# Mutating a nanobody against RNA polymerase subunit sigma-24

A glutamine sat in the middle of the site on RNA polymerase subunit sigma-24, offering both a polar tip for hydrogen bonds and a side chain to lean against. Around it lay a mostly helical surface with a hydrophobic patch and several charges. All structures here were computed, and every verdict on binding came from a prediction about the interface, not a measurement.

Target sequence: MSRRHEEFEEFARTRTPQLYRSAWMLCGDAHRAEDLVQDTLAKVFVRWHRPLGGGIDNPAAYAHTALVRTYISAQRRRSNHERPTEHLPEQAATGAEHPEGAATRLTLAAALEQLAPLDRAVLVMRYLDDTSVADTAAALGVSGQAVRNRTLRALDRLRAVLGTSLDDLIESGGS

Starting nanobody: QVQLQESGGGLVQPGGSLRLSCAASGTGSNMFFMGWYRQAPGKERELVASILGEGLRFYAESVEGRFTISRDNVKNTLYLQMNSLKPEDTAMYYCRDFLSESWGQGTQVTVSS

The two are predicted to dock like this:
Amino acid sequence: MSRRHEEFEEFARTRTPQLYRSAWMLCGDAHRAEDLVQDTLAKVFVRWHRPLGGGIDNPAAYAHTALVRTYISAQRRRSNHERPTEHLPEQAATGAEHPEGAATRLTLAAALEQLAPLDRAVLVMRYLDDTSVADTAAALGVSGQAVRNRTLRALDRLRAVLGTSLDDLIESGGS
Amino acid sequence: QVQLQESGGGLVQPGGSLRLSCAASGTGSNMFFMGWYRQAPGKERELVASILGEGLRFYAESVEGRFTISRDNVKNTLYLQMNSLKPEDTAMYYCRDFLSESWGQGTQVTVSS
């Protein structure tokens, strides 16, 4: 029990930066991303200490899957609120006059907010978390073909917002 | 069933300090993964700080350097030391046990001249 707690604490310390990066891209807001990471770690902890005798084969992959599932669940609760749907201008965002990498990351996060939560989750899993089509499909409860189709449509929509710089990001990220 | 009770809130001037306490009790309580949240009127509840295990602490960017989370395992109590308080820190502050998903009832902190 004490050894498992120490192992989990080290896992959390090592994985939190990558979980936060994914959470930030999903949420587009620092406070929500921070909360999402903490909720995810709590879920991983419960699984980590399950008395079934087997450990988690790939704890990092489990944590990133749990992160995305938690995000989708939170988004369903938010969409059930009776708030007017906010329609932002359809104009493609023109690049801000901010030359550095921080502006580029904010631009990508803003473009991802143009996507439905499920489509955004697919892209984050596939390209940021390096999760396979099959594992992405299992995590989201959809077919592998649906993952592929959502990926293509989501990339096309992002390309319309970001232009050719998206292709550069995809090729450099690999997978 | 974990039960959480906050205390230590109050009215303080900008630049002042407060120390919040959260006493945990009940069957299955432990202090392994705990946090403080706050909610200002009309805003979403937001994470302020958390502590996991012996030394993994997280702070929201807005409070880093000013707030310190700590835990006393003998007293089964979580603390939040709040220094250099600002008017935007005004909120209801809640204690959370992440593993039992338990919340306290909250304690009001008001920073006003």
């Amino acid at each position: 029990m004490s050894r498992r707690h120490e192992e989990f604490e080290e896992f959390a310390r090592t994985r939190t930066p990558q979980l936060y990066r994914s959470a930030w891209m999903l949420c587009g807001d620092a406070h929500r991303a921070e909360d999402l990471v903490q909720d995810t770690l709590a879920k991983v902890f419960v699984r980590w200490h399950r008395p079934l005798g087997g450990g988690i084969d790939n704890p990092a992959a489990y944590a990133h899957t749990a992160l995305v599932r938690t995000y989708i669940s939170a988004q369903r609760r938010r969409s059930n609120h009776e708030r007017p749907t906010e329609h932002l201008p359809e104009q493609a965002a023109t690049g801000a006059e901010h030359p550095e990498g921080a502006a580029t990351r904010l631009t990508l996060a803003a473009a991802l907010e143009q996507l439905a939560p499920l489509d955004r989750a697919v892209l984050v899993m596939r390209y940021l978390d390096d999760t396979s089509v099959a594992d992405t499909a299992a995590a989201l409860g959809v077919s592998g073909q649906a993952v592929r189709n959502r990926t293509l449509r989501a990339l096309d929509r992002l390309r319309a917002v970001l232009g050719t710089s998206l292709d550069d990001l995809i090729e450099s990220g690999g997978s | 069933q974990v039960q959480l009770q906050e205390s230590g809130g109050g009215l303080v001037q900008p630049g002042g300090s407060l120390r919040l306490s959260c006493a945990a009790s009940g069957t299955g309580s432990n202090m392994f993964f705990m946090g403080w949240y706050r909610q200002a009127p009309g805003k979403e509840r937001e994470l302020v700080a958390s502590i996991l295990g012996e030394g993994l602490r997280f702070y929201a960017e807005s409070v880093e350097g000013r707030f310190t989370i700590s835990r006393d395992n003998v007293k089964n109590t979580l603390y939040l030391q709040m220094n250099s308080l600002k008017p935007e820190d005004t909120a209801m502050y809640y204690c959370r046990d992440f593993l039992s998903e338990s919340w306290g009832q909250g304690t009001q902190v008001t920073v006003s001249s």

Numbering runs sequentially along each chain and follows no antibody scheme.

That glutamine, Q38, was surrounded by the nanobody's F33, L47, S50 and F98. On the hydrophobic side, binder residues F32, F33, L52 and L99 covered the target's F8, L41, A42 and F45. Salt bridges joined the binder's E44 to target R32 and R78, and the binder's R96 to target D39.

## L52->M + F58->R

This pair of CDR2 mutations ranked lower than the starting nanobody. L52 had rested on the target's F8 and E9, whereas methionine reached F8, A12 and L41. F58 had lain against target E34, and arginine turned that contact into a salt bridge while also touching T16.

Both exchanges looked chemically reasonable, so the contacts did not explain the drop. The starting sequence remained the working design.

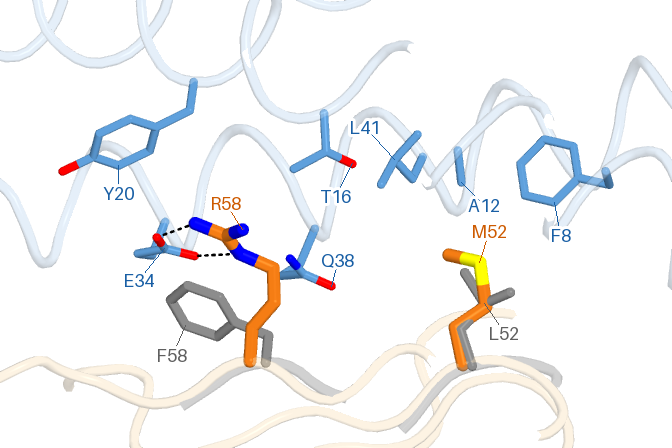
L52->M + F58->R near target F8, A12, T16, E34 and L41, with old side chains in gray, new ones in orange and target residues in blue. Only one of the repeated predictions is pictured each time, with dashes for its possible hydrogen bonds; some don't hold up in repeat predictions, and the text doesn't count them.

## L52->G + F58->R

With glycine at 52 beside the same arginine, the modelled interaction got much weaker than in the working design. The nanobody adopted another pose, in which G52 only grazed the distant target residue G141 and R58 had no consistent partner.

Only position 52 differed from the previous variant, so glycine accounted for the further decline. Presumably the surface around target F8 needed a side chain to cover it. Neither mutation was kept.

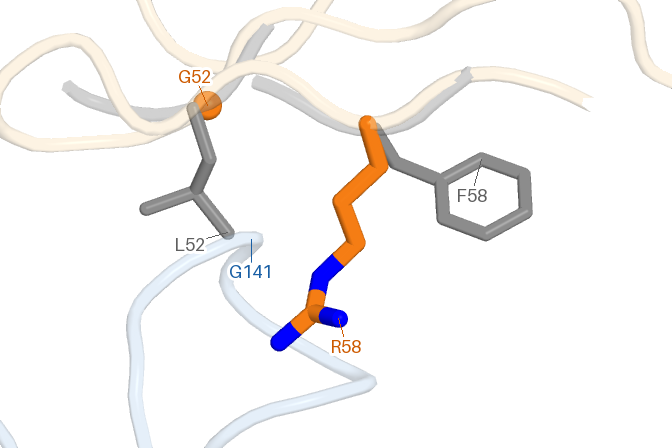
L52->G + F58->R with target G141, the old binder superimposed on the new pose.

## L56->F

L56->F, also in CDR2, was predicted to be advantageous. Leucine had covered the target's A12 and R13. Phenylalanine kept both, extended to T16 and gained a backbone hydrogen bond to E9.

A flat ring can lie across a small alanine and the aliphatic stem of an arginine, which probably suited this stretch of helix. F56 entered the working design.

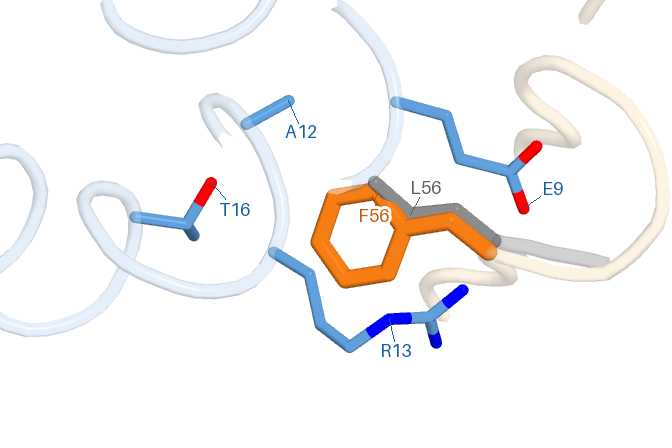
L56->F beside target E9, A12, R13 and T16.

## F33->N

The variant carrying F33->N in CDR1 ranked far lower. Phenylalanine had spanned target Q38, L41 and A42, but asparagine touched A42 and F45 in a shifted pose. The binder's F32 and L52 both lost target F8, and its E44 came close to the like-charged target D29.

A small polar amide was likely a poor substitute for a ring on this nonpolar patch. F33 stayed.

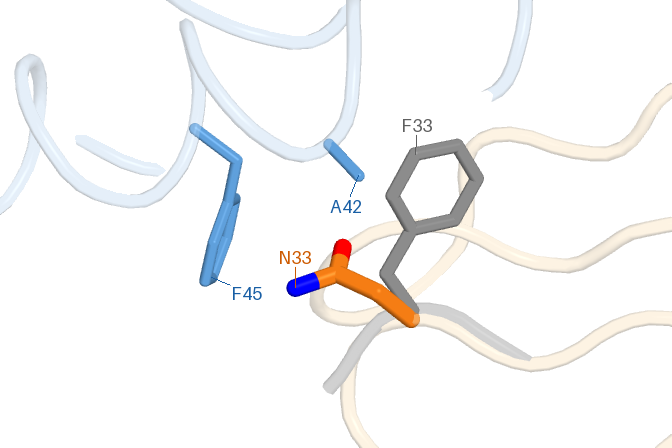
F33->N with target A42 and F45, the old binder overlaid on the new pose.

## F58->L + F98->Y

Combining F58->L in CDR2 with F98->Y in CDR3 weakened the modelled interaction. Leucine gave up the contact with target E34 and merely brushed T16 and Q38. Tyrosine held the Q38 contact that F98 had made and added A42.

The sparse contact at 58 was a plausible cause, though this variant alone could not separate the mutations. The working design did not change.

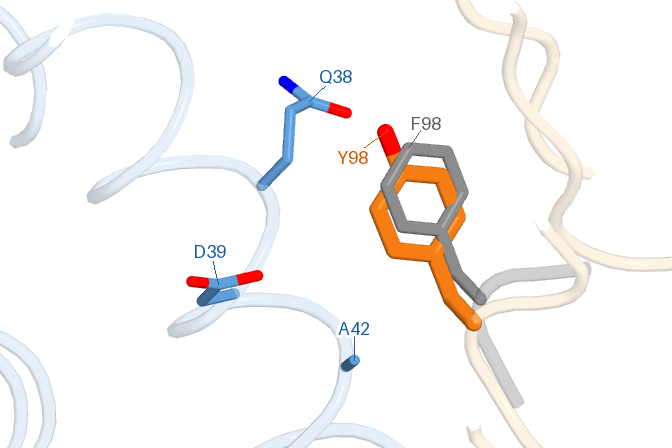
F98->Y next to target Q38, D39 and A42.

## F58->M + F98->Y

F58->M + F98->Y ranked higher than the working design. Methionine traded the old contact with target E34 for one with Q38, and tyrosine sat against Q38 as phenylalanine had.

Since the previous variant also carried Y98, methionine was favored over leucine at 58, perhaps because its longer, unbranched chain could settle onto the surface. Whether tyrosine itself helped remained open. Both mutations were carried forward.

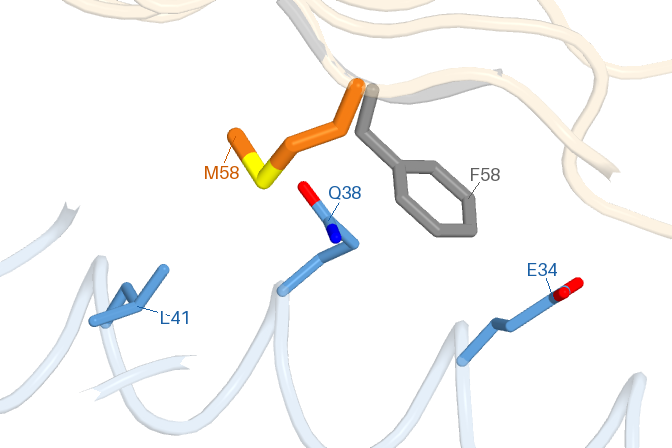
F58->M among target E34, Q38 and L41.

## Y98->H + L99->E

The modelled interaction got stronger with Y98->H + L99->E in CDR3. Histidine retained target Q38 and picked up A42. Glutamate stayed on F45, presumably through its methylene groups, but gave up the A42 contact that leucine had made.

Elsewhere, the binder's L47 and E61 gained backbone hydrogen bonds to target D35 and E34 respectively, although E61 also brought its negative charge near E34. The binder's Y37 lost its hydrogen bond to D35, and F33 and M58 lost contact with Q38. With so much adjusting, neither mutation could take the credit alone. Both joined the working design.

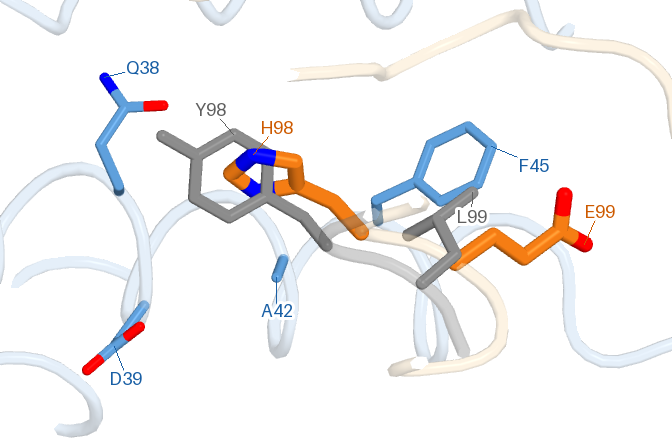
Y98->H + L99->E facing target Q38, D39, A42 and F45.

## F32->L + E99->K

F32->L in CDR1 together with E99->K was predicted to be tolerated, ranking about level with the working design. Leucine kept the target's H5 and F45 but no longer reached M1. Lysine leaned on F45 just as glutamate had, and the binder's F33 and L52 also came into contact with F45.

Tolerance of a charge reversal suggested that the aliphatic stem at 99 mattered more than its tip, although the two mutations could have offset each other. F32 and E99 were retained.

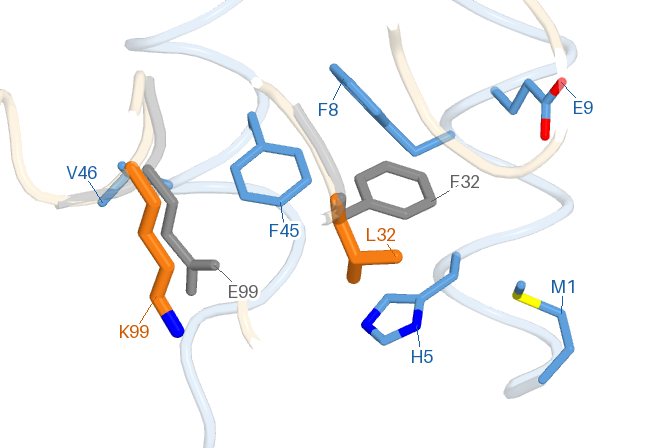
F32->L + E99->K around target M1, H5, F8 and F45.

## G53->D

G53->D in CDR2 was predicted to be severely damaging. Glycine had made only glancing contact with target E9, yet with aspartate the nanobody could not be placed reliably.

A carboxylate here might have been repelled by the target's E6 and E9, or the loop might have needed glycine's backbone freedom. G53 stayed.

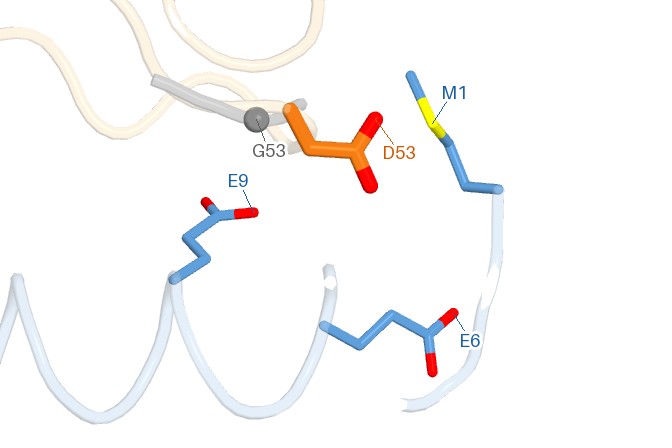
G53->D near target M1, E6 and E9.

## F33->M + L52->R

This variant, F33->M + L52->R, ranked far below the working design. F33 had covered target L41 and A42, and L52 had covered F8 and E9. No dependable pose emerged after the exchange.

Arginine could in principle have paired with E9, but it also brought a charge to a largely nonpolar spot, while methionine removed the ring at 33. Either could have been responsible, and both were dropped.

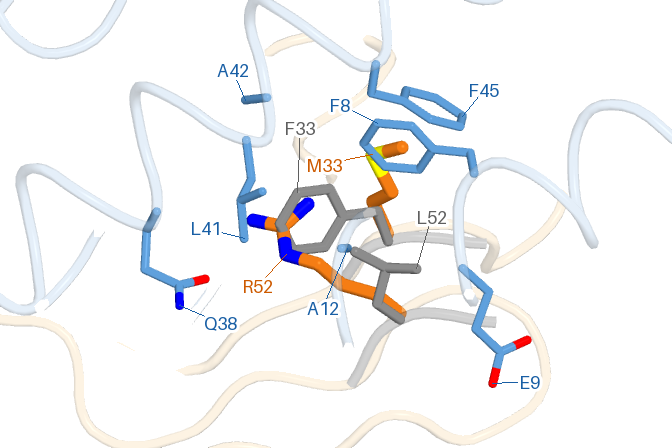
F33->M + L52->R near target F8, E9, L41 and A42, the variant superimposed on the earlier design's pose.

## F33->P + R96->K

A large loss in predicted binding followed F33->P + R96->K. In CDR3, lysine preserved arginine's salt bridge to target D39. Proline touched A42 and F45 in place of L41 and A42, and the pose shifted. The binder's F32 left target M1 and H5, while L52 moved from F8 toward L41 and A42.

The movement resembled that seen with asparagine at 33, making loss of the ring the likelier cause, though lysine was not tested alone. Neither was adopted.

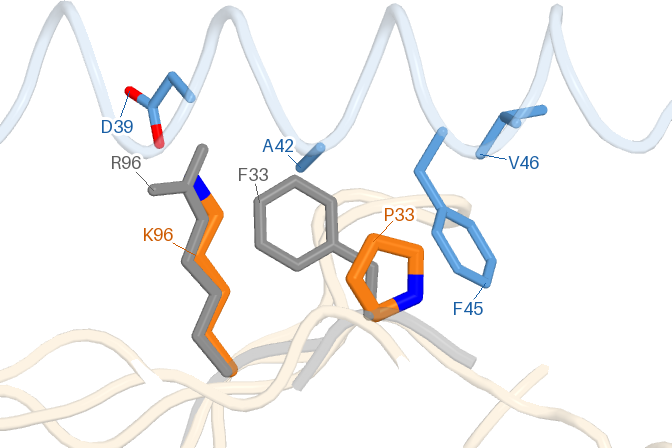
F33->P + R96->K with target D39, A42 and F45, the old binder overlaid on the new pose.

## F33->Y + F56->V

The modelled interaction became much weaker with F33->Y + F56->V. Tyrosine kept target L41 and A42, added F45 and donated or accepted a hydrogen bond at Q38. Valine touched only R13, giving up A12, T16 and the backbone hydrogen bond to E9.

The loss at 56 fitted the earlier preference for phenylalanine over leucine, but a cost from the hydroxyl at 33 could not be excluded. Both phenylalanines remained.

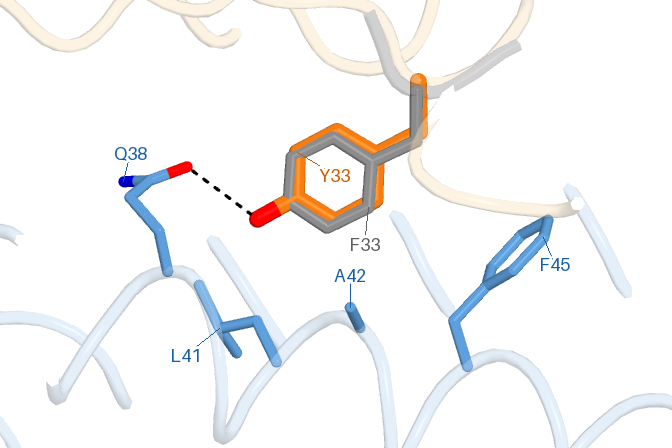
F33->Y beside target Q38, L41, A42 and F45.

## L52->F + F56->Y

L52->F + F56->Y ranked much lower. The working design had L52 on target F8 and E9 and F56 along A12, R13 and T16, whereas the variant gave no trustworthy arrangement.

Both side chains grew, so crowding between CDR2 and the helix was a possible explanation. The pair was discarded.

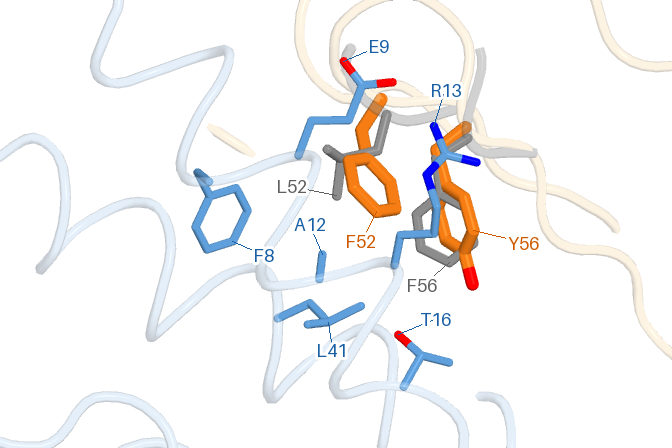
L52->F + F56->Y near target F8, E9, A12, R13 and T16, the variant placed on the earlier design's pose.

## S50->Y

Changing S50->Y in CDR2 was predicted to be highly damaging. Serine had formed a hydrogen bond to target Q38, and with tyrosine the prediction failed to settle on a complex.

Both residues carry a hydroxyl, but tyrosine holds it much farther out on a bulky ring, for which the center of the interface probably had no room. S50 was kept.

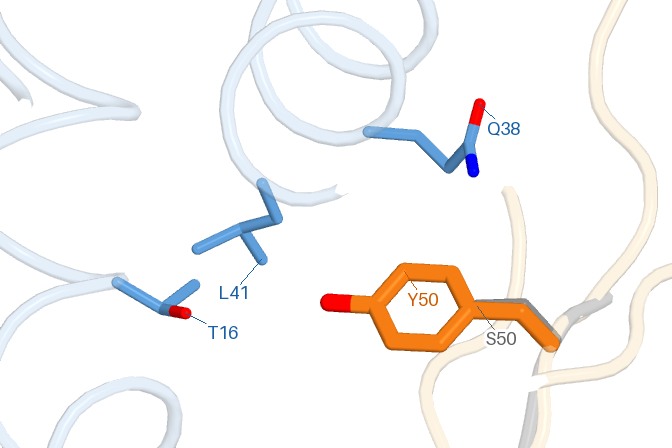
S50->Y among target T16, Q38 and L41.

## E54->P + H98->Y

With E54->P in CDR2 and H98->Y in CDR3, predicted binding fell sharply. E54 had touched target M1 and made a backbone hydrogen bond to E9, while H98 had rested on Q38 and A42. The variant's placement was too uncertain to read contacts from.

Tyrosine at 98 had been accommodated earlier, albeit beside L99, so suspicion fell on proline, which lacks a backbone NH and restricts loop shape. The working design stood.

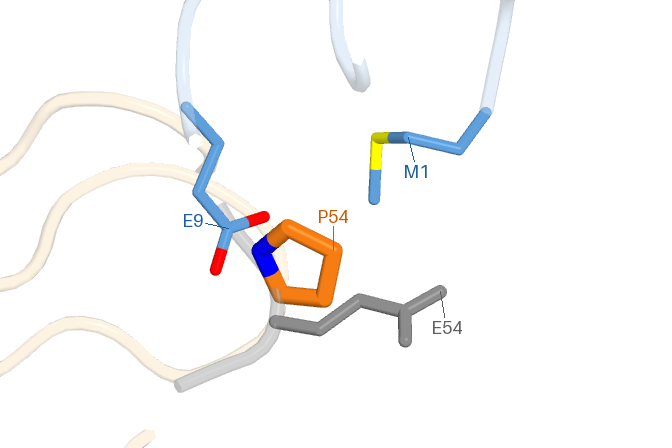
E54->P near target M1 and E9, the variant overlaid on the earlier design's pose.

## F32->M + L52->R

F32->M + L52->R left the modelled interaction far weaker. F32 had lain on target M1, H5 and F45, and L52 on F8 and E9, but no convincing pose was found with the replacements.

Both variants containing R52 behaved this way, while leucine at 32 had been tolerated. That pointed toward the arginine without isolating it. Neither mutation was taken up.

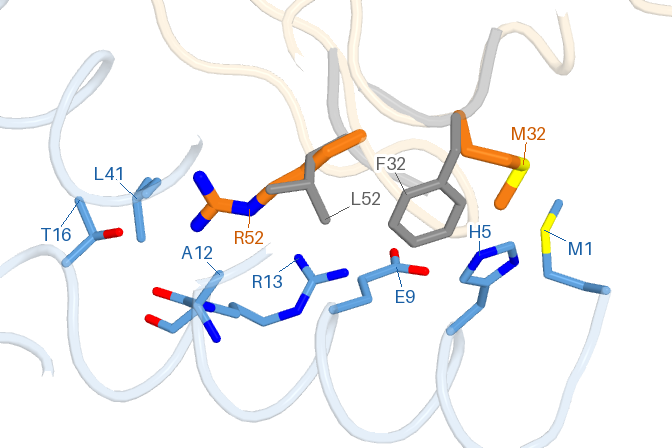
F32->M + L52->R near target M1, H5, E9 and L41, the variant superimposed on the earlier design's pose.

## The resulting design

The best design carried L56->F + F58->M + F98->H + L99->E. It ranked far higher than the starting nanobody, and its interface was predicted with confidence.

Final sequence: QVQLQESGGGLVQPGGSLRLSCAASGTGSNMFFMGWYRQAPGKERELVASILGEGFRMYAESVEGRFTISRDNVKNTLYLQMNSLKPEDTAMYYCRDHESESWGQGTQVTVSS

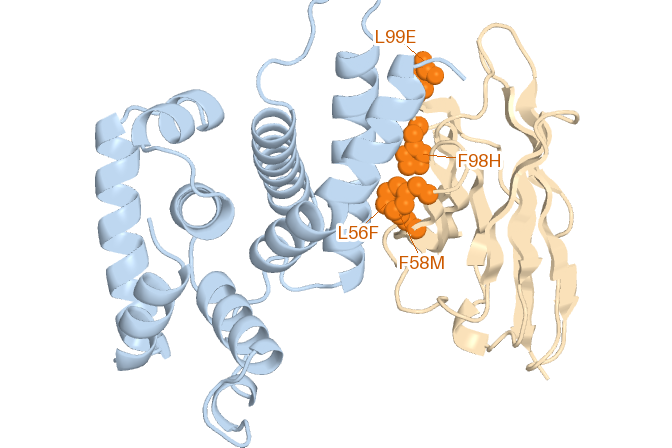
The whole final complex, with the target in pale blue, the binder in pale orange and side chains that differ from the start as orange spheres.

## What this target wanted from a binder

The predictions favored a hydrophobic core with binder F33 on target L41 and A42, and binder L52 on target F8. Every variant altering either position ranked lower, although most carried a second mutation. At binder position 56 they favored phenylalanine across target A12, R13 and T16. At 58 they preferred methionine, which ended up against target L41, to leucine.

Small residues were favored at two CDR2 positions: serine at 50, hydrogen bonded to target Q38, and glycine at 53. The backbone of binder residues 54 to 56 held target E9. Salt bridges from binder E44 to target R32 and R78, and from binder R96 to target D39, persisted in the best design, though their contribution was never isolated.

There appeared to be more freedom around target F45, where binder position 32 took phenylalanine or leucine and 99 took a long side chain of either charge. Beside it, the best design placed histidine 98 on target Q38 and A42.

The predictions argued most directly against asparagine at binder position 33, tyrosine at 50, glycine at 52 and aspartate at 53. On evidence from paired mutations, they also discouraged proline at 33 or 54, arginine at 52 and a small side chain at 56.